# Mutations in a minibinder against a Prevotella cyclophilin-like protein

The target is the cyclophilin-like domain-containing protein from Prevotella sp. KH2C16.

Target sequence: MAQTKILVTVGGKSFTAALADNSTASAFEALLPLTLDMAELNGNEKYNYMSRSLPTNTIHPNTIQEGDIMLYGSTCVVLFYKTFSTSYAYSCIGRIDNASGLASALGRGSATVSFSLLTTGVPAATAKPVSGKVYNLEGQEMEHPREGVYIVDGKKCVIR

Starting binder: MLTEKERKRRNAILSFVYRIERQLEALENFLDENFGSDSVAEEKEYIRRMMASAQDLHEFLERQ

This is the structural model for those sequences.
């Protein structure tokens, strides 16, 4: 199966992310499209306790990487925007392909973050995982794209 | 089965507990960065026990 890509949208910017190949990520994917008001913590992360739980696949990453999307416990989605060491366990949901500009887009306080499905029209081997802006087929940048066909990093993609 | 109001209250408590857990780890990291591990071993043991208790509370609340 090709690796599933999603779109993470915040602060007028969109970032592509690759979902992990596990039941946690699959269950998260099934909730999309999803918009969360995410709280700030420590300049490291934004987090949200969702209304439903997901199956867990708990691991000890030892080092969180900027752009990691994780589940703490069974209900807390965490979007990390700093690299740091941790002894805590998380279930992996996914990772932002290119986190450049992510911290700036997230800002200092709480952030409204949208997660949506993204299916490219090309094989994964030809796609470079790069964070990029989303454009409609008329070339207009979309701040909050809905279902449809768009241009992301010069490639036609489907948001569903 | 929790009502919407009960779930929002639980999630508010969970959020507070998560923040406490992350601050306890930040404190442990501060001690490691600024002191030798042996010189703060007792302090780290208390911090780890507080973290474990907070994790137990988090698990308890999530399984409601």
């Amino acid at each position: 199966m090709a690796q599933t890509k999603i779109l993470v949208t915040v602060g007028g910017k969109s970032f592509t992310a690759a979902l992990a190949d596990n039941s946690t990520a699959s269950a998260f994917e099934a909730l999309l499209p999803l918009t969360l008001d995410m709280a700030e913590l420590n300049g490291n992360e934004k987090y949200n306790y969702m209304s439903r739980s997901l199956p867990t696949n708990t691991i000890h990453p030892n080092t969180i990487q900027e752009g990691d999307i994780m589940l703490y416990g069974s209900t807390c989605v965490v979007l990390f925007y700093k690299t740091f060491s941790t002894s805590y366990a998380y279930s992996c949901i996914g990772r932002i392909d290119n986190a450049s500009g992510l911290a700036s887009a997230l800002g200092r306080g709480s952030a409204t973050v949208s997660f949506s499905l993204l299916t490219t029209g090309v094989p994964a081997a030809t796609a470079k995982p790069v964070s990029g802006k989303v454009y409609n087929l008329e070339g207009q940048e979309m701040e909050h794209p809905r279902e449809g066909v768009y241009i992301v990093d010069g490639k036609k993609c489907v948001i569903r | 089965m929790l009502t919407e109001k009960e779930r929002k209250r639980r999630n508010a408590i969970l959020s507070f507990v998560y923040r406490i857990e992350r601050q306890l780890e930040a404190l442990e990291n501060f001690l490691d960065e600024n002191f030798g591990s042996d010189s703060v071993a007792e302090e780290k043991e208390y911090i780890r026990r507080m973290m474990a208790s907070a994790q137990d509370l988090h698990e308890f609340l999530e399984r409601q």

All structures and binding effects described here are computed predictions, not measurements.

## Variant 1

The mutations E4D, R22L and Q55E together score far below the starting binder, which serves as the first parent sequence. In the parent, binder R22 lies against target L41 and F84 and forms a salt bridge with target E45. Binder Q55 touches target Y88, while binder E4 has no stable contact. The variant cannot be placed reliably on the target, so its contacts offer no explanation.

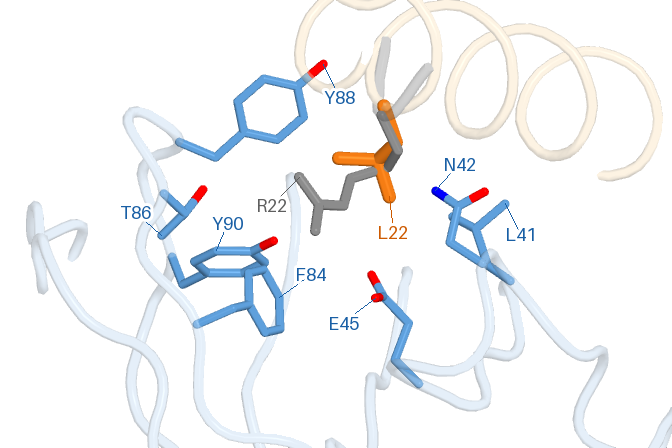
Binder mutation R22L, with the old side chain in gray, the new one in orange, and target residues including L41, E45 and F84 in blue. The close-ups each come from a single predicted structure, whose polar contacts are dashed; some don't hold up in repeat predictions, and the text doesn't count them.

## Variant 2

Combining R7I, R22L and E25Q is predicted to be strongly deleterious. Binder I7 loses the hydrogen bond to the backbone of target S51. Binder L22 gives up the salt bridge and rests on target L41 and Y88, and binder Q25 keeps a hydrogen bond to target S87 but leaves T86. Binder Y18 also loses its bond to target Y90. These polar losses may add up, but no mutation can be singled out.

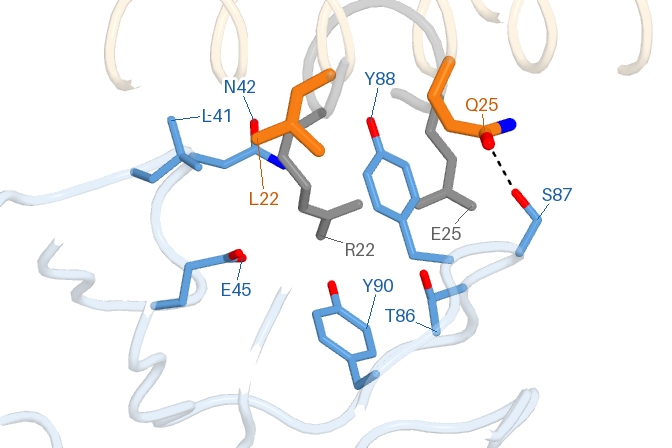
R22L and E25Q beside target L41, E45, S87 and Y88.

## Variant 3

With E21G, E25Q and Q55E, predicted binding is stronger, and this variant becomes the parent sequence. Glycine removes the binder side chain that lay against target Y72 and Y88, and binder Y18 and R22 now reach that Y88 ring. Binder Q25 preserves the hydrogen bonds to target T86 and S87, while binder E55 only grazes target Y72. Making room near Y88 may outweigh the loss of binder N11's bonds to the target backbone, though the mutations are not tested separately.

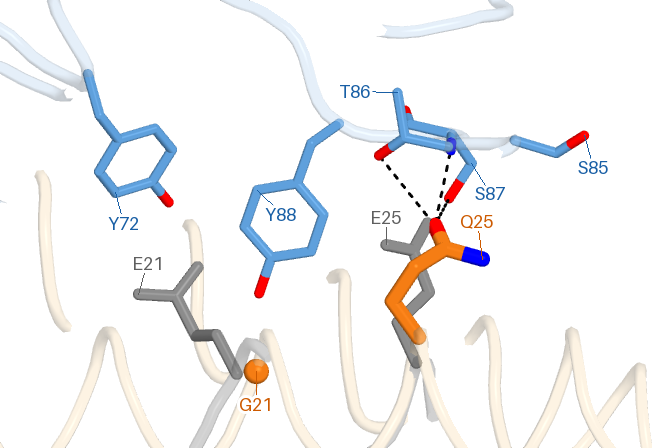
E21G and E25Q with target Y72, T86, S87 and Y88.

## Variant 4

The variant carrying R19V, R22D and E28S scores below the new parent. Binder V19 still touches target L41 but loses arginine's hydrogen bonds to target Y47 and the E40 backbone. Binder D22 bonds to target N42, yet brings a negative charge close to target E45, which is probably unfavorable. Binder E28 had only a marginal contact to lose.

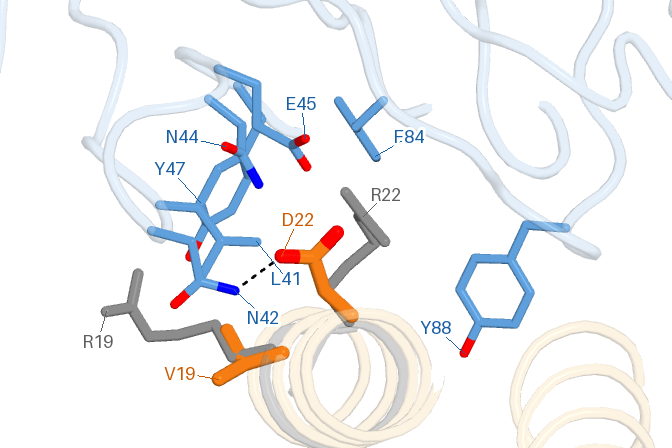
R19V and R22D near target L41, N42, E45 and Y47.

## Variant 5

Y18H, R22Y and E28Q make predicted binding much weaker, and no reliable complex emerges. In the parent, binder Y18 sits among target L41, Y47, Y72 and Y88 and hydrogen-bonds to target E45 and Y90. A shorter histidine may fail to span this pocket, and a tyrosine one helical turn away may crowd it.

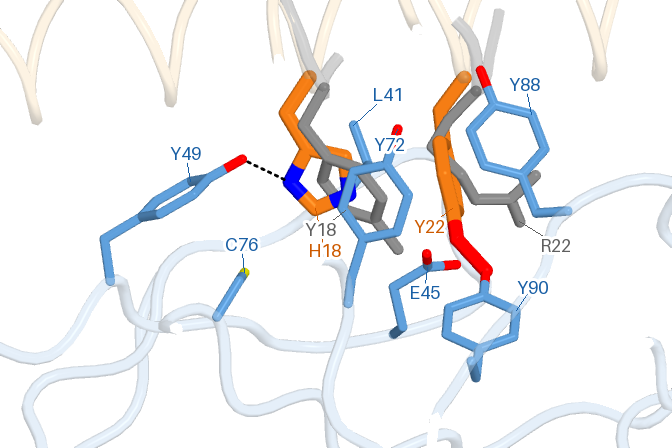
Y18H and R22Y among target L41, E45, Y72, Y88 and Y90.

## Variant 6

The combination of L14S, R22M and L61I is predicted to be beneficial and is carried forward as the parent sequence. Binder M22 stays against target L41 and Y88 without the salt bridge, and binder Y18 gains packing against target E45 and Y90. A flexible, nonpolar methionine may suit this surface while letting the tyrosine settle. Binder S14 retains the contacts with target Y49, binder I61 makes no stable contact, and binder E62 loses its bonds to target T75. The gain belongs to the mutations as a set, but it shows that the salt bridge is dispensable here.

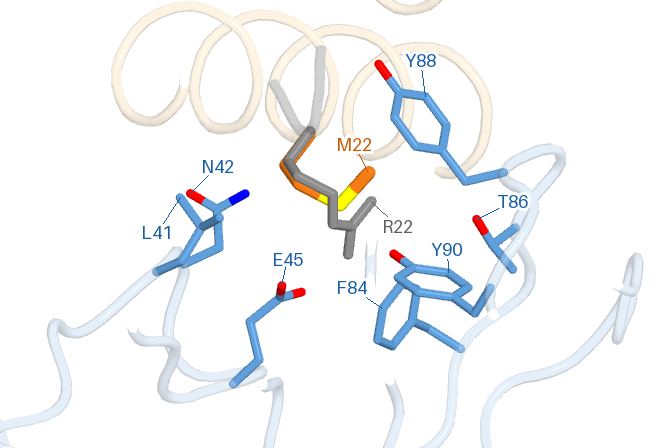
R22M alongside target L41, E45, Y88 and Y90.

## Variant 7

R10N, G21D and M51N score far below the parent and yield no dependable binding mode. In the parent, binder G21 and M51 both border target Y88, while binder R10 only brushes target T75. Placing a charge and a polar amide beside the Y88 ring could disrupt its packing.

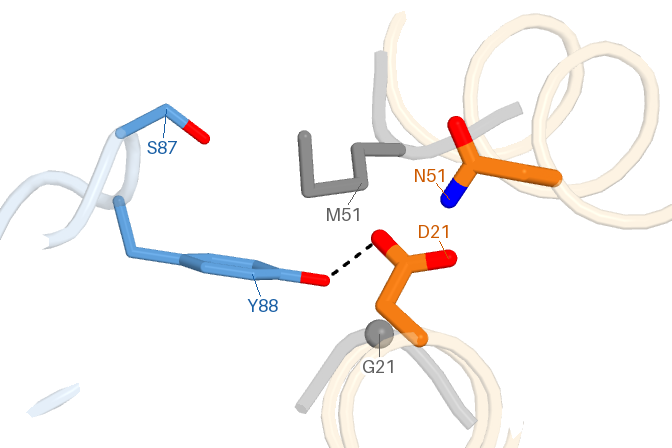
G21D and M51N next to target S87 and Y88.

## Variant 8

Predicted binding is much weaker with S14M, Y18W and N29I. Binder W18 reaches target C76 and V78 but lacks the hydrogen bonds to target E45 and Y90, suggesting that added nonpolar contact cannot replace the tyrosine hydroxyl. Binder M14 loses the backbone hydrogen bond to target Y49, and binder I29 loses the one that asparagine makes to the backbone of target S85.

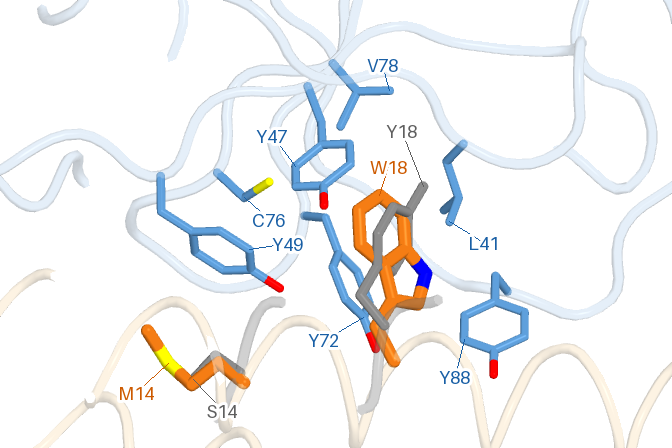
Y18W and S14M with target Y47, Y49, Y72, C76 and V78.

## Variant 9

Y18M, M22Q and Q23R are predicted to be highly deleterious together. Binder M18 occupies the aromatic pocket without bonding to target E45 or Y90. Binder Q22 picks up a hydrogen bond to target Y90, and binder R23 maintains the one to target N42, but these apparently do not make up for the tyrosine's combined ring and hydroxyl.

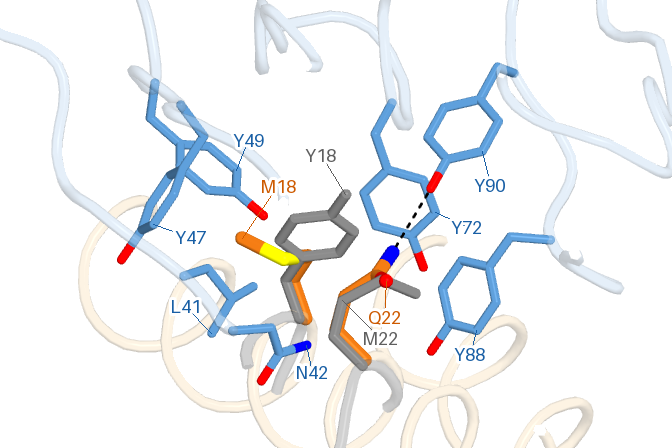
Y18M and M22Q among target L41, Y47, Y72, Y88 and Y90.

## Variant 10

Introducing S14T, R19K and Q23H puts the variant far below the parent. Binder T14 and H23 preserve the contacts with target Y49 and N42, respectively. Binder K19 keeps the positive charge but touches only target L41, losing Y47 and the E40 backbone. Arginine's flat, hydrogen-bonding guanidinium group may therefore matter more than charge alone.

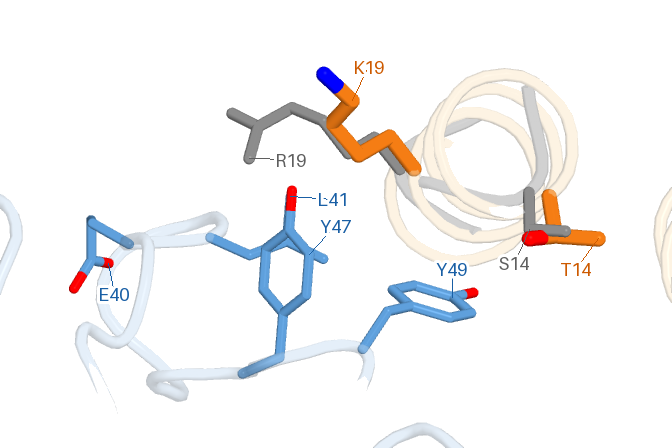
R19K and S14T beside target E40, L41, Y47 and Y49.

## Variant 11

N11V, S14W and H58Y greatly weaken predicted binding. Binder Y58 still lies against target Y49 and Y72 but lacks histidine's hydrogen bond to Y49. Binder V11 and W14 also touch that tyrosine, with W14 extending to target T75. The larger rings may displace the first helix, since binder S15, Y18 and R19 all lose contacts.

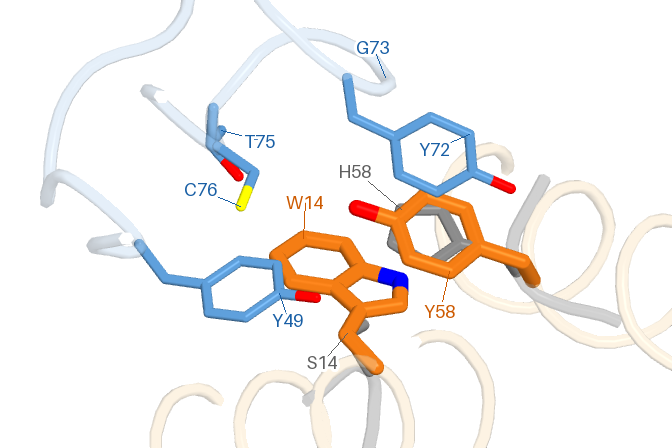
H58Y and S14W near target Y49, Y72 and T75.

## Variant 12

The set R7E, M22F and Q25K scores far below the parent, with no trustworthy model of the complex. In the parent, binder R7 touches target S51, binder M22 fits against target L41 and Y88, and binder Q25 bonds to target T86 and S87. A rigid ring or the altered charges could disturb these contacts, but the cause is unresolved.

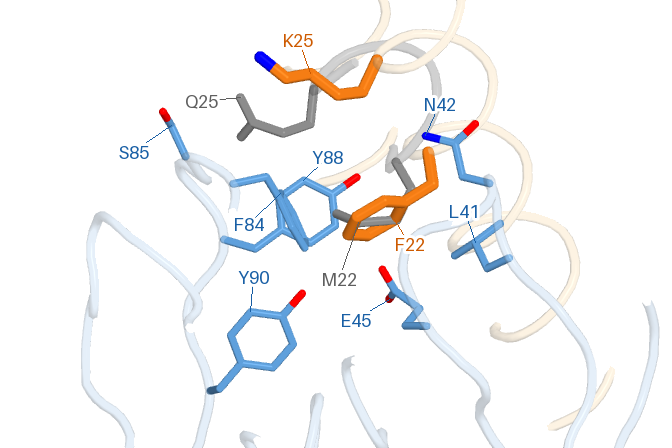
M22F and Q25K with target L41, F84, S85 and Y88.

## Variant 13

N11A, M51L and E55R are predicted to be roughly neutral, and the parent sequence is retained. Binder A11 still touches target Y49, and binder L51 and R55 both rest on target Y88. The hydrogen bond from binder position 55 moves from target Y72 to S87, while binder Q25 loses its bond to target T86. The preserved packing may explain why even a charge reversal is tolerated.

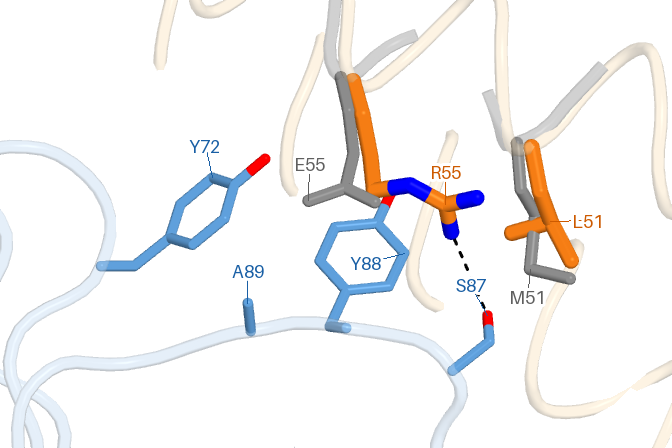
E55R and M51L around target Y72, S87 and Y88.

## Variant 14

With R19S, Q25M and E55D, predicted binding is far weaker. Binder S19 scarcely reaches target L41 and loses E40 and Y47. Binder M25 trades hydrogen bonds with target T86 and S87 for packing against F84 and T86, and binder D55 keeps its bond to target Y72 but leaves Y88. Losing polar anchors on both a target strand and a loop plausibly accounts for the drop.

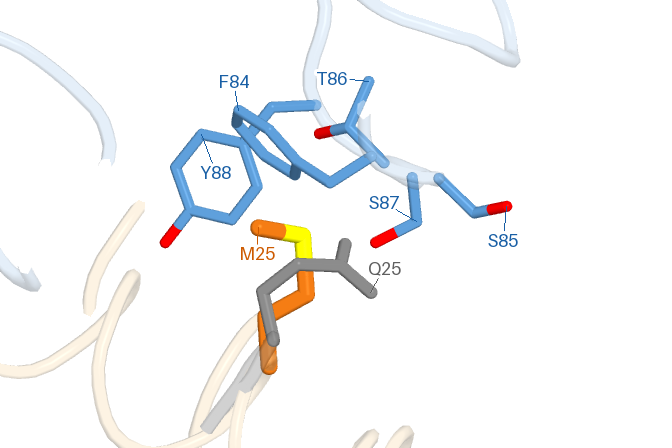
Q25M beside target F84, T86 and S87.

## Variant 15

R10K, Y18F and A26L have a strongly deleterious predicted effect. Binder F18 remains among target L41, Y47 and Y72 but has no hydroxyl for E45 and Y90, again pointing to a need for those bonds. The larger binder L26 may also contribute, as it meets target N42 while binder Q23 loses its bond there. Binder R19 loses its hydrogen bonds too, and binder K10 makes no stable contact.

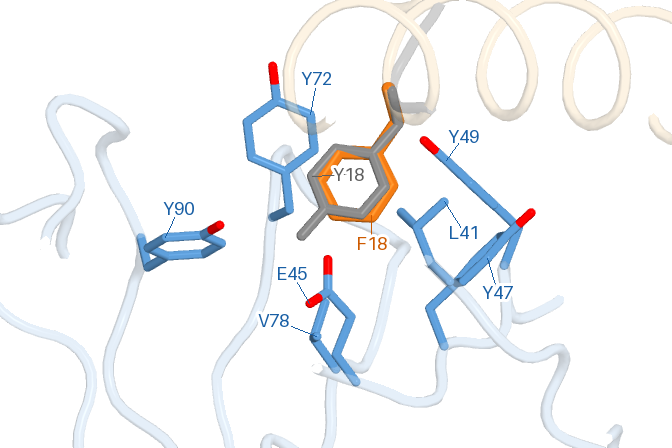
Y18F among target L41, E45, Y47, Y72 and Y90.

## Variant 16

The variant with R19Y, N29H and E62K scores far below the parent, and its position on the target is uncertain. In the parent, binder R19, N29 and E62 hydrogen-bond to the target backbone at E40, S85 and S74, respectively. Such bonds depend on side-chain reach and on donor or acceptor character, which the replacements may not match.

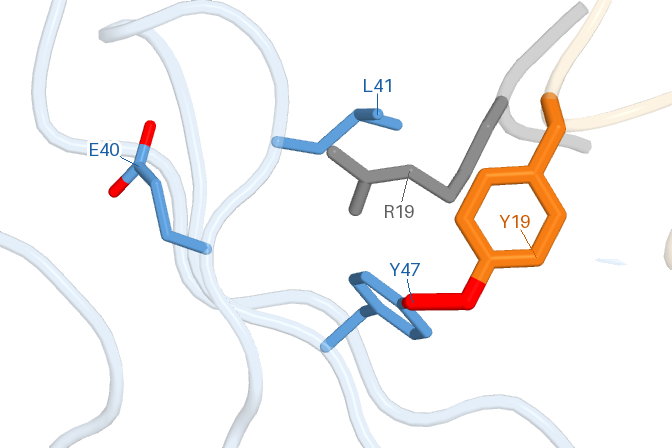
R19Y next to target E40, L41 and Y47.

## Variant 17

After M22H, E55D and E62A, predicted binding is much weaker. Binder H22 leaves target L41 and bonds to target Y90, while binder Y18 loses Y90 and shifts toward target C76 and V78. This suggests that a polar residue at position 22 competes with the tyrosine. In addition, binder D55 no longer touches target Y88, and binder A62 loses target G73 and S74.

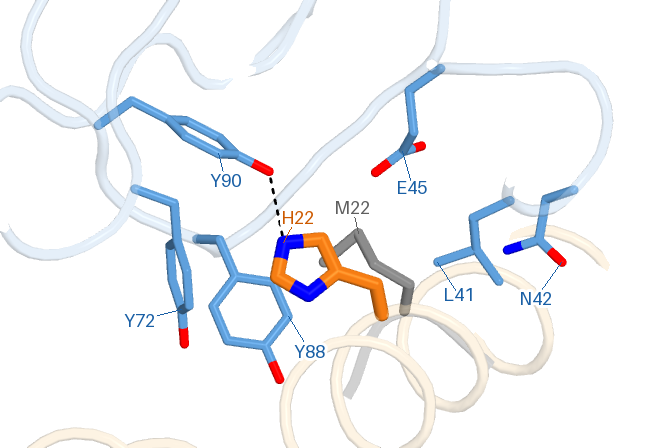
M22H with target L41, Y72, Y88 and Y90.

## Variant 18

R10K, Y18H and E62R are predicted to be severely deleterious, leaving no credible complex to inspect. As in variant 5, histidine may be too short to reproduce the bonds of binder Y18. Arginine at binder position 62 also replaces a hydrogen-bond acceptor with a donor beside target S74.

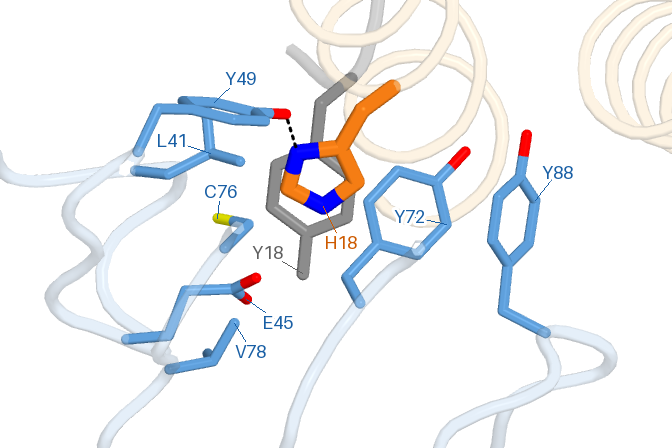
Y18H near target L41, E45, Y72 and Y88.

## Variant 19

R10S, N11W and N29Q together score far below the parent. Binder W11 lies on target S51 instead of Y49, and binder R7 loses its contact with S51. Binder Q29 keeps the bond to the backbone of target S85 but not the packing, and binder S10 has no stable contact. The bulky tryptophan may shift the binder, whose Y18 and E55 also lose packing against target Y90 and Y88, respectively.

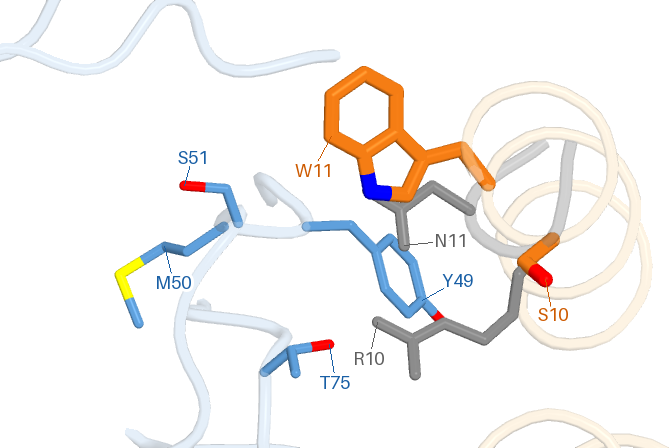
N11W and R10S beside target Y49, S51 and T75.

## Best design and interface preferences

The best design is variant 6, which scores far above the starting binder. It combines E21G, E25Q and Q55E with L14S, R22M and L61I.

Final binder: MLTEKERKRRNAISSFVYRIGMQLQALENFLDENFGSDSVAEEKEYIRRMMASAEDLHEFIERQ

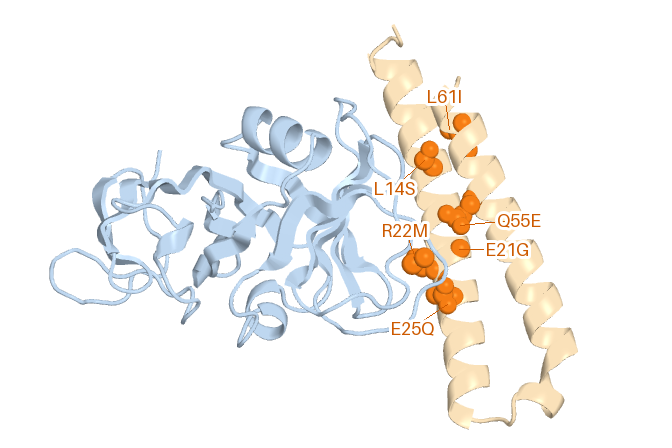
The final complex, with the target in pale blue, the binder in pale orange and side chains that differ from the start as orange spheres.

Because mutations are always tested in groups, preferences at single positions are inferences. The predictions most consistently favor tyrosine at binder position 18, with its ring among target L41, Y47, Y72 and Y88 and its hydroxyl bonded to E45 and Y90. They also favor arginine at position 19, bonded to target Y47 and the E40 backbone. Every variant replacing either residue scores below its parent, even with phenylalanine at 18 or lysine at 19.

Around target Y88, the favored binder has glycine at 21, flexible nonpolar methionine at 22, methionine or leucine at 51, and a long side chain of either charge at 55. Polar binder residues hold the edges: Q23 meets target N42, Q25 and N29 meet the target loop from S85 to S87, H58 meets target Y49, and E62 meets target S74.

The predictions disfavor variants with tryptophan at binder position 11 or 14, rings, aspartate or glutamine at 22, or side chains that give up the edge hydrogen bonds. Overall, they favor modestly sized side chains against the target's tyrosines, with the hydrogen bonds of binder Y18 and R19 left intact.